Designing a minibinder against mycothiol S-conjugate amidase

The target is mycothiol S-conjugate amidase from Bacillota.

Target sequence: MEKHIMVFGAHALDAELMGGPVLAKFCKRGYQGTIVHLTRGERGNPKKPPEVYGKQIEEEMVRVAQGLGAQAVWMGYPAGSLPPLEQIALDICKLIREKKPTVVITHWRGSLHPRHVLTHDAVVEGIRLAADGKIETGSKAYKVPHLYFGENCEDLNGFIPQVYIDIEDTFEEWFAALRNYELFRGGILSVPYEDYYRTMAKIRGIEVGLKLCRAFMVAPHVQDSLDE

Starting binder: GLVAAVAAGADAVRGSDDPEKKKVFKKALADYLAVVSDDKELKNVLKMLVKKLGKERTLEFIREAIDEFGIDPRFDEVLFVFRKVR

Co-folded model of the target and the binder:
């Protein structure tokens, strides 16, 4: 069975910022890679209507995924009009049973952005549902072996690095891919995404005696419930 | 304008738990955040809100406005500016 890594983000760019260079590293090792966007983030440009910017993002996310050796999937939800968590979790359950990822990455829950918190909770629940044989989706139950939580600039409350991945070998292709997003290039917001994420990677590298790292928390073994 | 509506809404909720006043303020806040493009203006508005409401309550209202009105504003820019407000 070919191994699969999936990275889930709330908006286009989120997944690639937290897990892009790790996803590229795994894909170079023969993994299939999927970048999953709950929303396109199409309401995040004050200068363009959402329908215009959303189409731009759809084209950009494909180019970013290709640059990382992966594919992009938009869950189809409009920004600002997400369905209830339970529906999102069921949709994620179905996608997990289809793709059978051995590694899943999503946002750390300690986020200032409500949509990042929602995404975290939906992915955690979707994984739980995917492993539950009583949940009927037309596909067999599947247990995701490894779940990690990544850090974006909004997702730092209570974040304590537990896993460090050396990304020196994928850093340049990561940033080259990210530059397909106008948002990342600084054309839309005055946020210094490139400086910020380069600096984060350097700091995490220094912490473990490497040049460039991305850091993650490991999901607790929630399947080891105390109510056993 | 939108800034004036945000300021008036903040005054209304400053000493009140009235759900209708909170909803009016959150709507005004959501409308403003959806369109603001000037970082200096944004910083001044956030400073005004922190002065009126405190930093924690201001952040809570921002998060609630996003959730309640289904908007997806320039959050990263808001966050970076908000961190600079005392």
């Amino acid at each position: 069975m070919e191994k699969h890594i999936m990275v889930f983000g709330a908006h286009a760019l989120d997944a690639e910022l937290m897990g892009g260079p790790v996803l590229a590293k795994f894909c170079k090792r023969g993994y299939q890679g999927t970048i999953v966007h709950l929303t396109r983030g199409e309401r995040g440009n004050p200068k363009k209507p959402p329908e215009v910017y959303g189409k731009q993002i759809e084209e950009e996310m494909v180019r970013v995924a290709q640059g990382l050796g992966a594919q992009a999937v938009w869950m189809g939800y409009p920004a600002g009009s997400l369905p209830p968590l339970e529906q999102i979790a069921l949709d994620i359950c179905k996608l997990i049973r289809e793709k059978k990822p051995t590694v899943v990455i999503t946002h750390w829950r300690g986020s200032l952005h409500p949509r990042h918190v929602l995404t975290h909770d939906a992915v955690v629940e979707g994984i739980r549902l995917a492993a539950d044989g009583k949940i009927e989706t037309g596909s067999k139950a599947y247990k995701v072996p490894h779940l990690y939580f990544g850090e974006n600039c909004e997702d730092l409350n209570g974040f304590i690095p537990q896993v460090y991945i050396d990304i020196e070998d994928t850093f340049e292709e990561w940033f080259a891919a990210l530059r397909n997003y106008e948002l990342f290039r600084g054309g839309i917001l005055s946020v210094p995404y490139e400086d910020y994420y380069r600096t984060m990677a350097k700091i995490r590298g220094i912490e473990v005696g490497l040049k460039l790292c991305r850091a993650f928390m490991v999901a607790p073994h929630v399947q080891d419930s105390l109510d056993e | 304008g939108l800034v004036a509506a945000v300021a008036a809404g903040a005054d209304a909720v400053r000493g009140s738990d009235d759900p209708e006043k909170k909803k009016v303020f959150k709507k005004a806040l959501a409308d403003y955040l959806a369109v603001v493009s000037d970082d200096k203006e944004l910083k001044n508005v956030l400073k005004m809100l922190v002065k009126k409401l405190g930093k924690e309550r201001t952040l809570e209202f921002i998060r609630e406005a996003i959730d309640e009105f289904g908007i997806d504003p320039r959050f990263d820019e808001v966050l970076f500016v908000f961190r600079k407000v005392r």

Structures and outcomes alike are computed rather than measured, with each change in binding reflecting how a predictive model rates the mutant's interface.

1. With R63→K + G70→T + I71→K, the modelled interface deteriorates. In the starting binder, R63 on helix 4 rests against target L112 and P114. The loop residue G70 only grazes the target, and its neighbour I71 makes no lasting contact. The mutant cannot be placed reliably, so its contacts are unknown and no single edit can be blamed. The starting binder remains the working design.

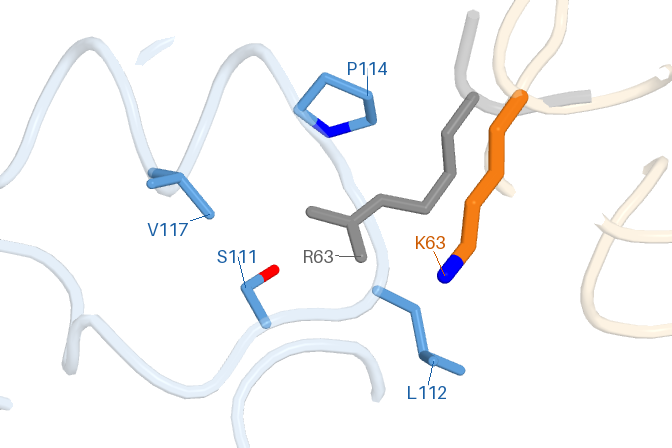
R63→K near target S111, L112, P114 and V117, with the old side chain gray, the new one orange and target residues blue. In every panel, a dashed line is a polar contact in that particular model; the description keeps to bonds found in a majority of the models.

2. F75→L gives a poorer predicted binder and is dropped. Binder F75, on helix 5, lies against target L112, H113 and E154, whereas the leucine mutant has no dependable pose. Leucine is hydrophobic too, but smaller and not flat, which suggests that this site needs the size or shape of the ring.

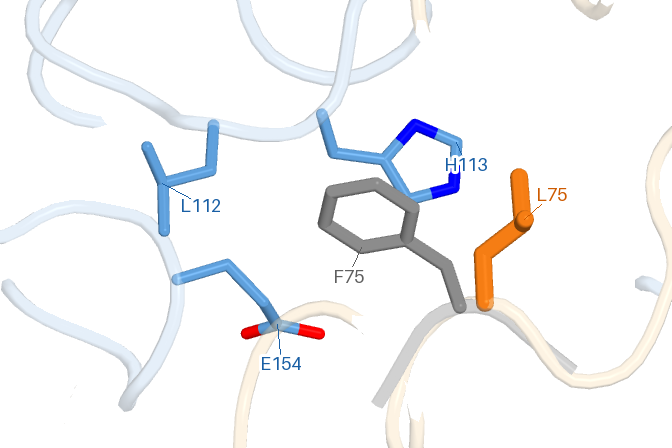
F75→L beside target L112, H113 and E154.

3. Predicted affinity falls sharply with F80→E. Further along helix 5, binder F80 covers a largely nonpolar patch formed by target C153, V191, P192 and Y196. The mutant finds no convincing placement. Glutamate probably both gives up the ring's packing and brings a charge to a surface that offers little to replace its surrounding water. F80 stays.

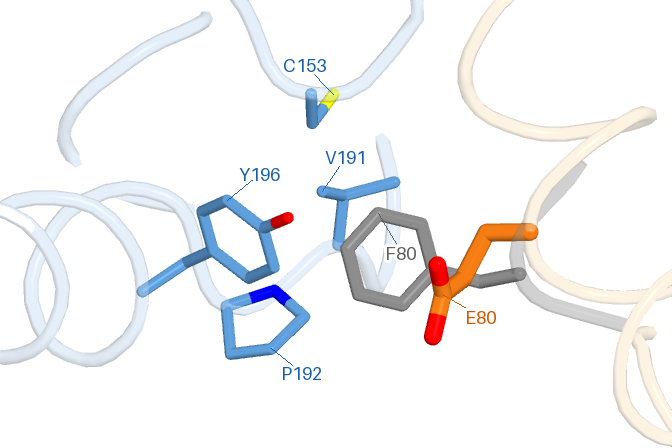
F80→E, with the mutant laid onto the earlier pose, among target C153, V191, P192 and Y196.

4. G70→S is predicted to be tolerated, with no real gain. Like glycine, serine in this binder loop only brushes target A79, G80 and R115. Elsewhere, binder E77 picks up packing against target L189. There seems to be room for a small side chain at position 70 but little for it to do, and the working design keeps glycine.

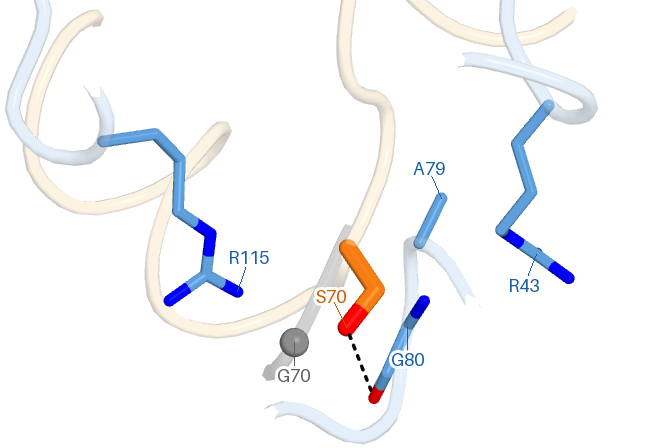
G70→S near target R43, A79, G80 and R115.

5. The modelled interaction gets weaker with R83→H, which is set aside. Binder R83 reaches from helix 5 to form a hydrogen bond with the backbone of target C153. Histidine is shorter and usually uncharged, so it may be a poor substitute here, but the mutant's pose is too uncertain to show what is lost.

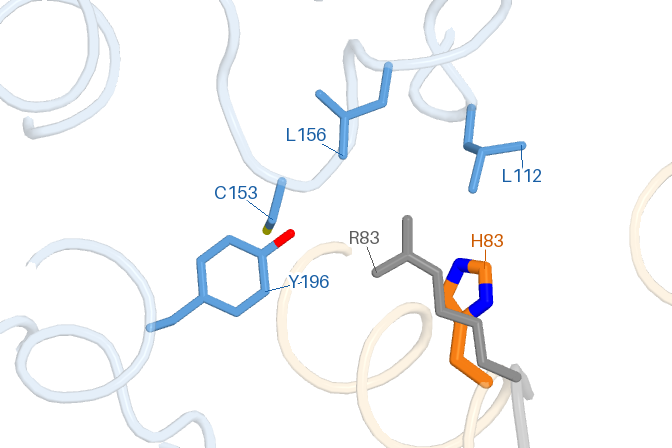
R83→H near target L112, C153, L156 and Y196.

6. L79→M is predicted to be advantageous and enters the working design. Binder L79, on helix 5, packs against target L112 and E154, while methionine merely skims L112. Binder R74 and E77 gain packing on target G44 and L189, respectively, but the hydrogen bonds from binder E77 to target S190 and from binder R83 to target C153 disappear. The flexible methionine may let the helix settle differently, though these mixed changes do not clearly explain the gain.

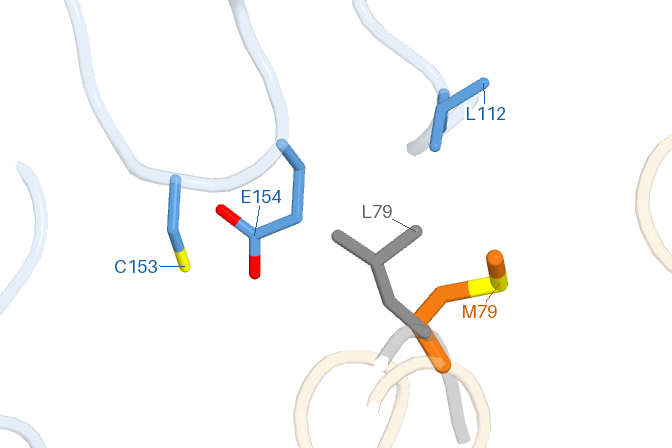
L79→M beside target L112, C153 and E154.

7. With S37→D, predicted affinity rises, and the edit is carried forward. Serine in this binder loop leans on target P46, whereas aspartate lies against target K47 and forms a salt bridge with it. Pairing a carboxylate with that lysine is the likely benefit. Other contacts shift too: binder D39, D72 and P73 gain packing on target L189, R115 and H11, respectively, while binder I66 leaves target P114.

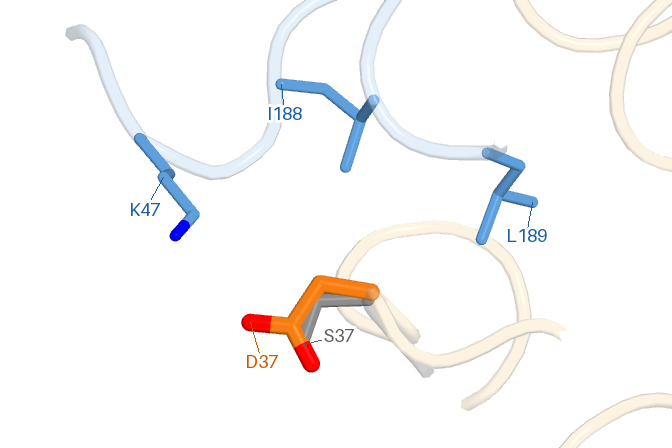
S37→D, with the old binder laid onto the new pose, near target K47, I188 and L189.

8. D67→E + F75→N + E77→R is predicted to be severely damaging and is discarded. In the working design, binder D67 on helix 4 packs against target P114 and forms a salt bridge with target R115. Binder E77 on helix 5 hydrogen-bonds to the backbone of target I188 and L189 and packs against L189 and V191. The mutant, which has no reliable pose, lengthens one acid, reverses the other's charge and removes the F75 ring. Losing the ring is a plausible contributor, given mutant 2, but the effects cannot be separated.

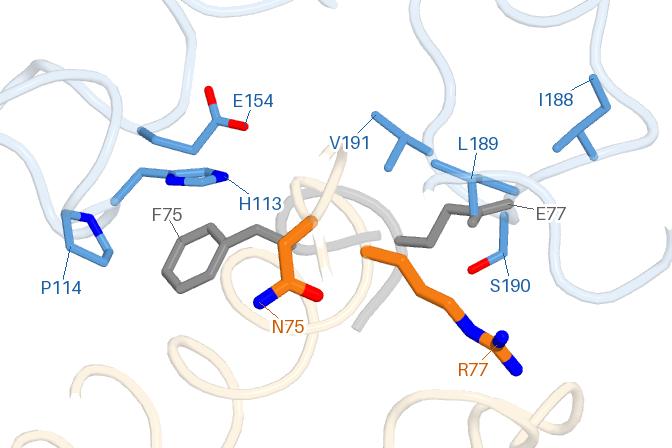
E77→R and F75→N near target H113, P114, E154, I188, L189, S190 and V191.

9. D38→E + G70→R makes a much poorer predicted binder, so neither edit is kept. Both binder loop positions have only glancing contacts beforehand, D38 with target L189 and G70 with target R43 and G80. No trustworthy pose emerges for the mutant. A long, positive side chain at position 70 could crowd the interface or repel the nearby target arginines, although D38→E may also contribute.

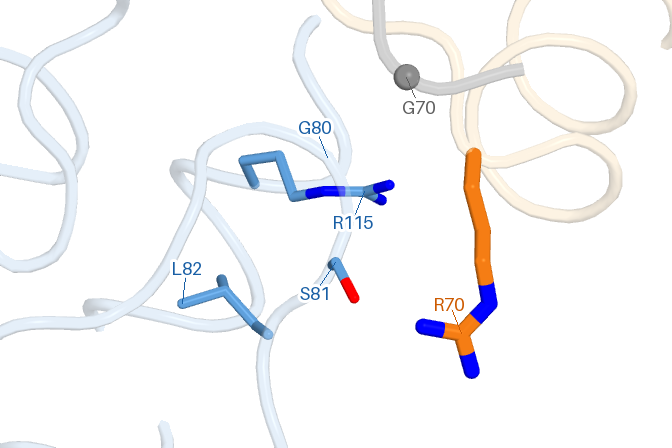
G70→R near target G80, S81, L82 and R115.

10. The modelled interface deteriorates markedly with V35→L + L42→I + R63→L, and the working design is unchanged. Binder V35 on helix 2 and L42 on helix 3 lightly touch target P46 and L189, respectively. Binder R63 by now donates a hydrogen bond to the backbone of target L112, which a leucine side chain cannot do. That loss may matter, as may altered packing within the binder, but the mutant has no settled placement to examine.

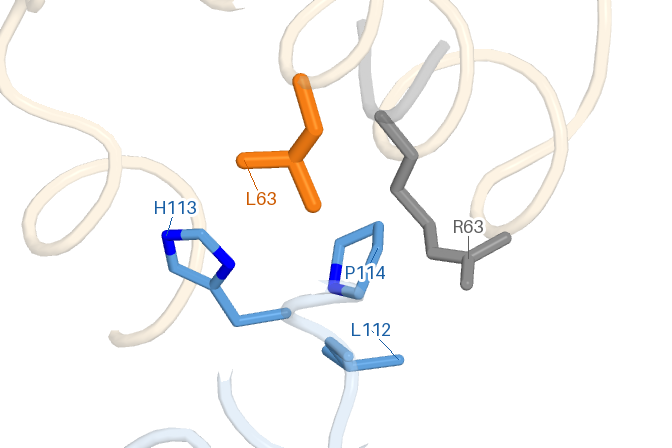
R63→L beside target L112, H113 and P114.

11. For G70→Y, predicted affinity falls, so glycine is retained. Tyrosine turns a faint contact with target G80 into real packing, and binder D72 gains packing on target H113. These added contacts do not explain the decline. Since serine is tolerated, one reasonable inference is that this binder loop accommodates a small residue more easily than a bulky one.

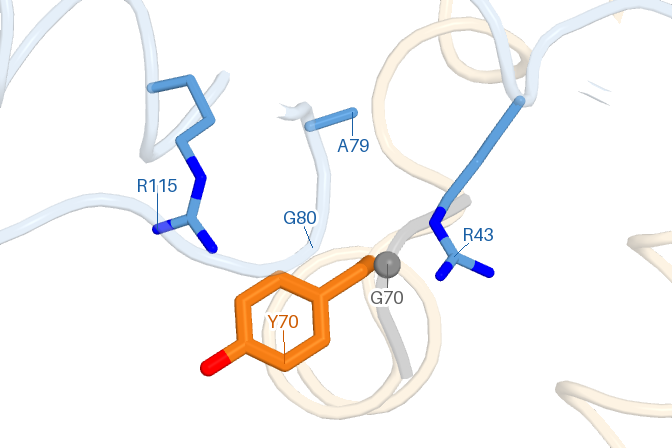
G70→Y near target R43, A79, G80 and R115.

12. With V13→A + P73→D, the modelled interaction gets stronger, and both edits join the working design. Binder position 13, on helix 1, has no stable target contact before or after. The binder's loop residue P73 packs against target H11, G41, R43 and G44. Aspartate loses the H11 packing but keeps the rest and adds hydrogen bonds to the backbone of target E42, R43 and G44. Backbone NH groups suit a carboxylate, which may outweigh the nearby negative charge of target E42. P73→D is thus the likelier source of the gain, though it is not tested alone.

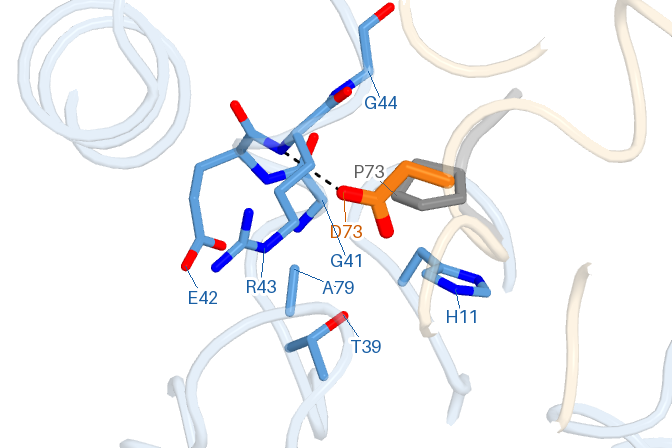
P73→D near target H11, G41, E42, R43 and G44.

13. I71→V leaves predicted affinity about level and is not adopted. Neither side chain at this binder loop position engages the target consistently, which fits the small effect of shortening it. Binder D73 gains a hydrogen bond to target H11, without evident benefit.

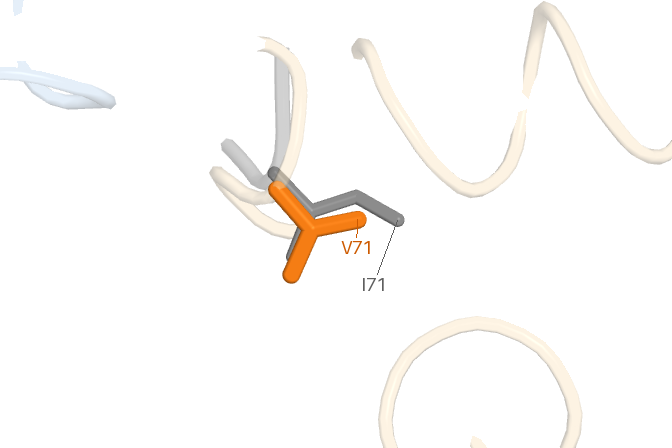
I71→V, with no target residue close enough to be drawn.

14. V24→A + D38→N is predicted to be tolerated, but no better than the working design, which stands. Binder position 24, on helix 2, makes no regular target contact as valine or alanine. At binder position 38, asparagine grazes target L189 just as aspartate does.

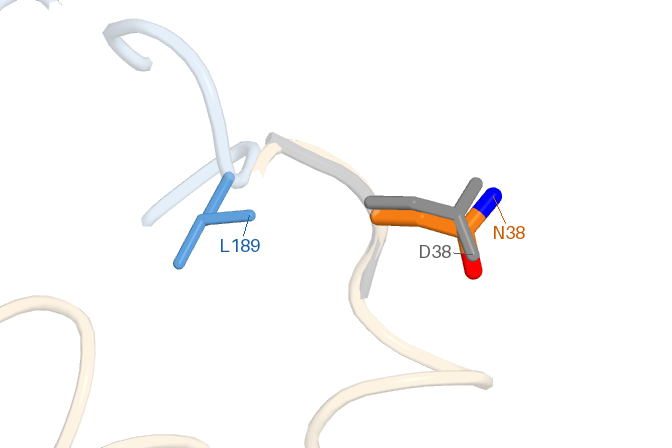
D38→N, from the double mutant, beside target L189.

15. With D38→N alone, the modelled interface is again essentially unchanged, and aspartate stays. The light touch on target L189 persists. The charge at binder position 38 therefore seems dispensable, and the neutral outcome of mutant 14 probably does not hide two opposing effects.

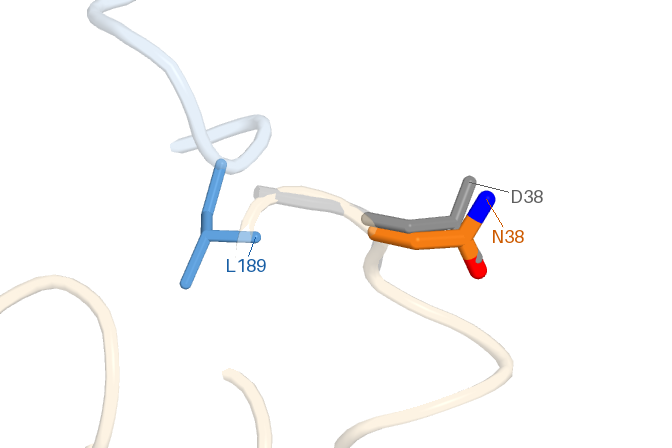
D38→N as a single edit beside target L189.

16. The modelled interaction becomes far weaker with D37→L + L59→Q + D73→N, and the mutant is rejected. Leucine at binder position 37 packs against target P46 as well as K47, but cannot pair with the lysine's charge. Binder position 59, on helix 4, skims target L112 either way. Binder N73 retains only packing on target G44, losing the backbone hydrogen bonds and the packing on G41 and R43, and binder R74 also slips off target G44. The weakened grip on this target loop is a likely cause, although no edit is isolated.

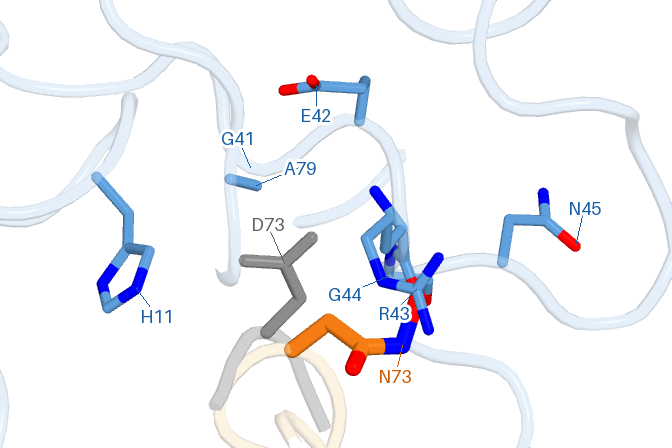
D73→N near target H11, G41, E42, R43 and G44.

17. L49→A + T58→A + I66→L yields a better predicted binder and becomes the working design. Binder position 49 on helix 3 and positions 58 and 66 on helix 4 have no persistent target contacts before or after. Elsewhere, binder D39 recovers a hydrogen bond to target S190, and binder D72 and D76 gain packing on target H113 and E154, respectively. The effect is presumably indirect, perhaps through how the helices sit together, and cannot be assigned to one edit.

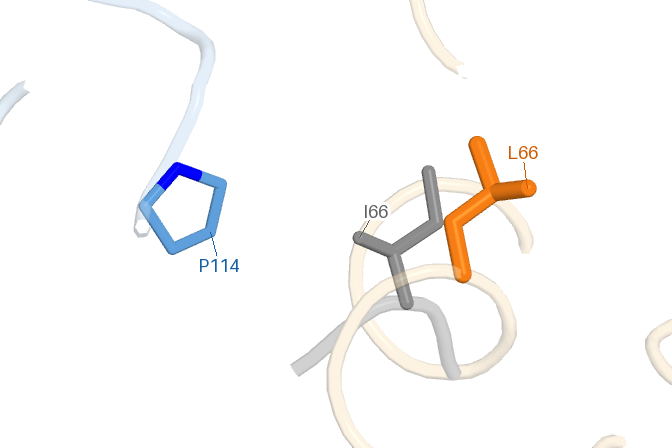
I66→L near target P114.

Mutant 17 is the best design overall, with a confidently modelled interface and far higher predicted affinity than the start. It carries V13→A + S37→D + L49→A + T58→A + I66→L + P73→D + L79→M.

Final binder: GLVAAVAAGADAARGSDDPEKKKVFKKALADYLAVVDDDKELKNVLKMAVKKLGKERALEFIREALDEFGIDDRFDEVMFVFRKVR

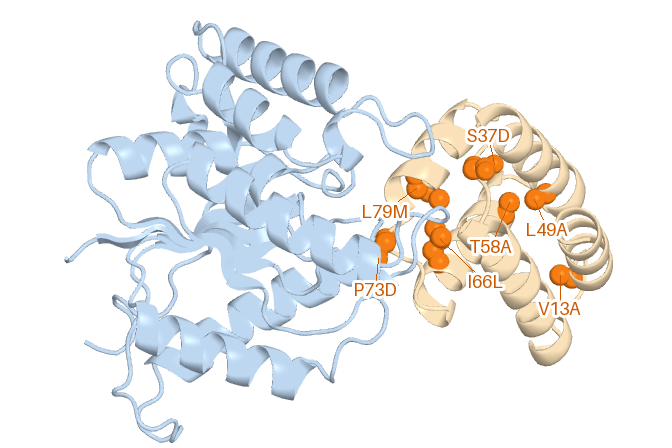
The final complex, with the target pale blue, the binder pale orange and side chains that differ from the start as orange spheres.

For this target, the predictions favor two aromatic anchors on binder helix 5: F75 against target L112, H113 and E154, and F80 on the patch around target V191, P192 and Y196. Between them, methionine is preferred to leucine at binder position 79.

Around these anchors, the predictions favor well-placed acidic side chains. Binder D37 pairs with target K47, and binder D73 hydrogen-bonds to the backbone of target E42 and R43. Binder D39, D67, D72, D76 and E77 engage target S190, R115, H11, Y193 and the I188–L189 backbone, respectively, while binder R63 bonds to the backbone of target L112. Among these polar positions, only 37 is tested by an edit on its own.

The predictions argue against leucine at binder position 75, glutamate at 80, histidine at 83 and bulk at 70, where glycine or serine suffices. Less directly, they also discourage giving up the carboxylates at binder positions 37 and 73.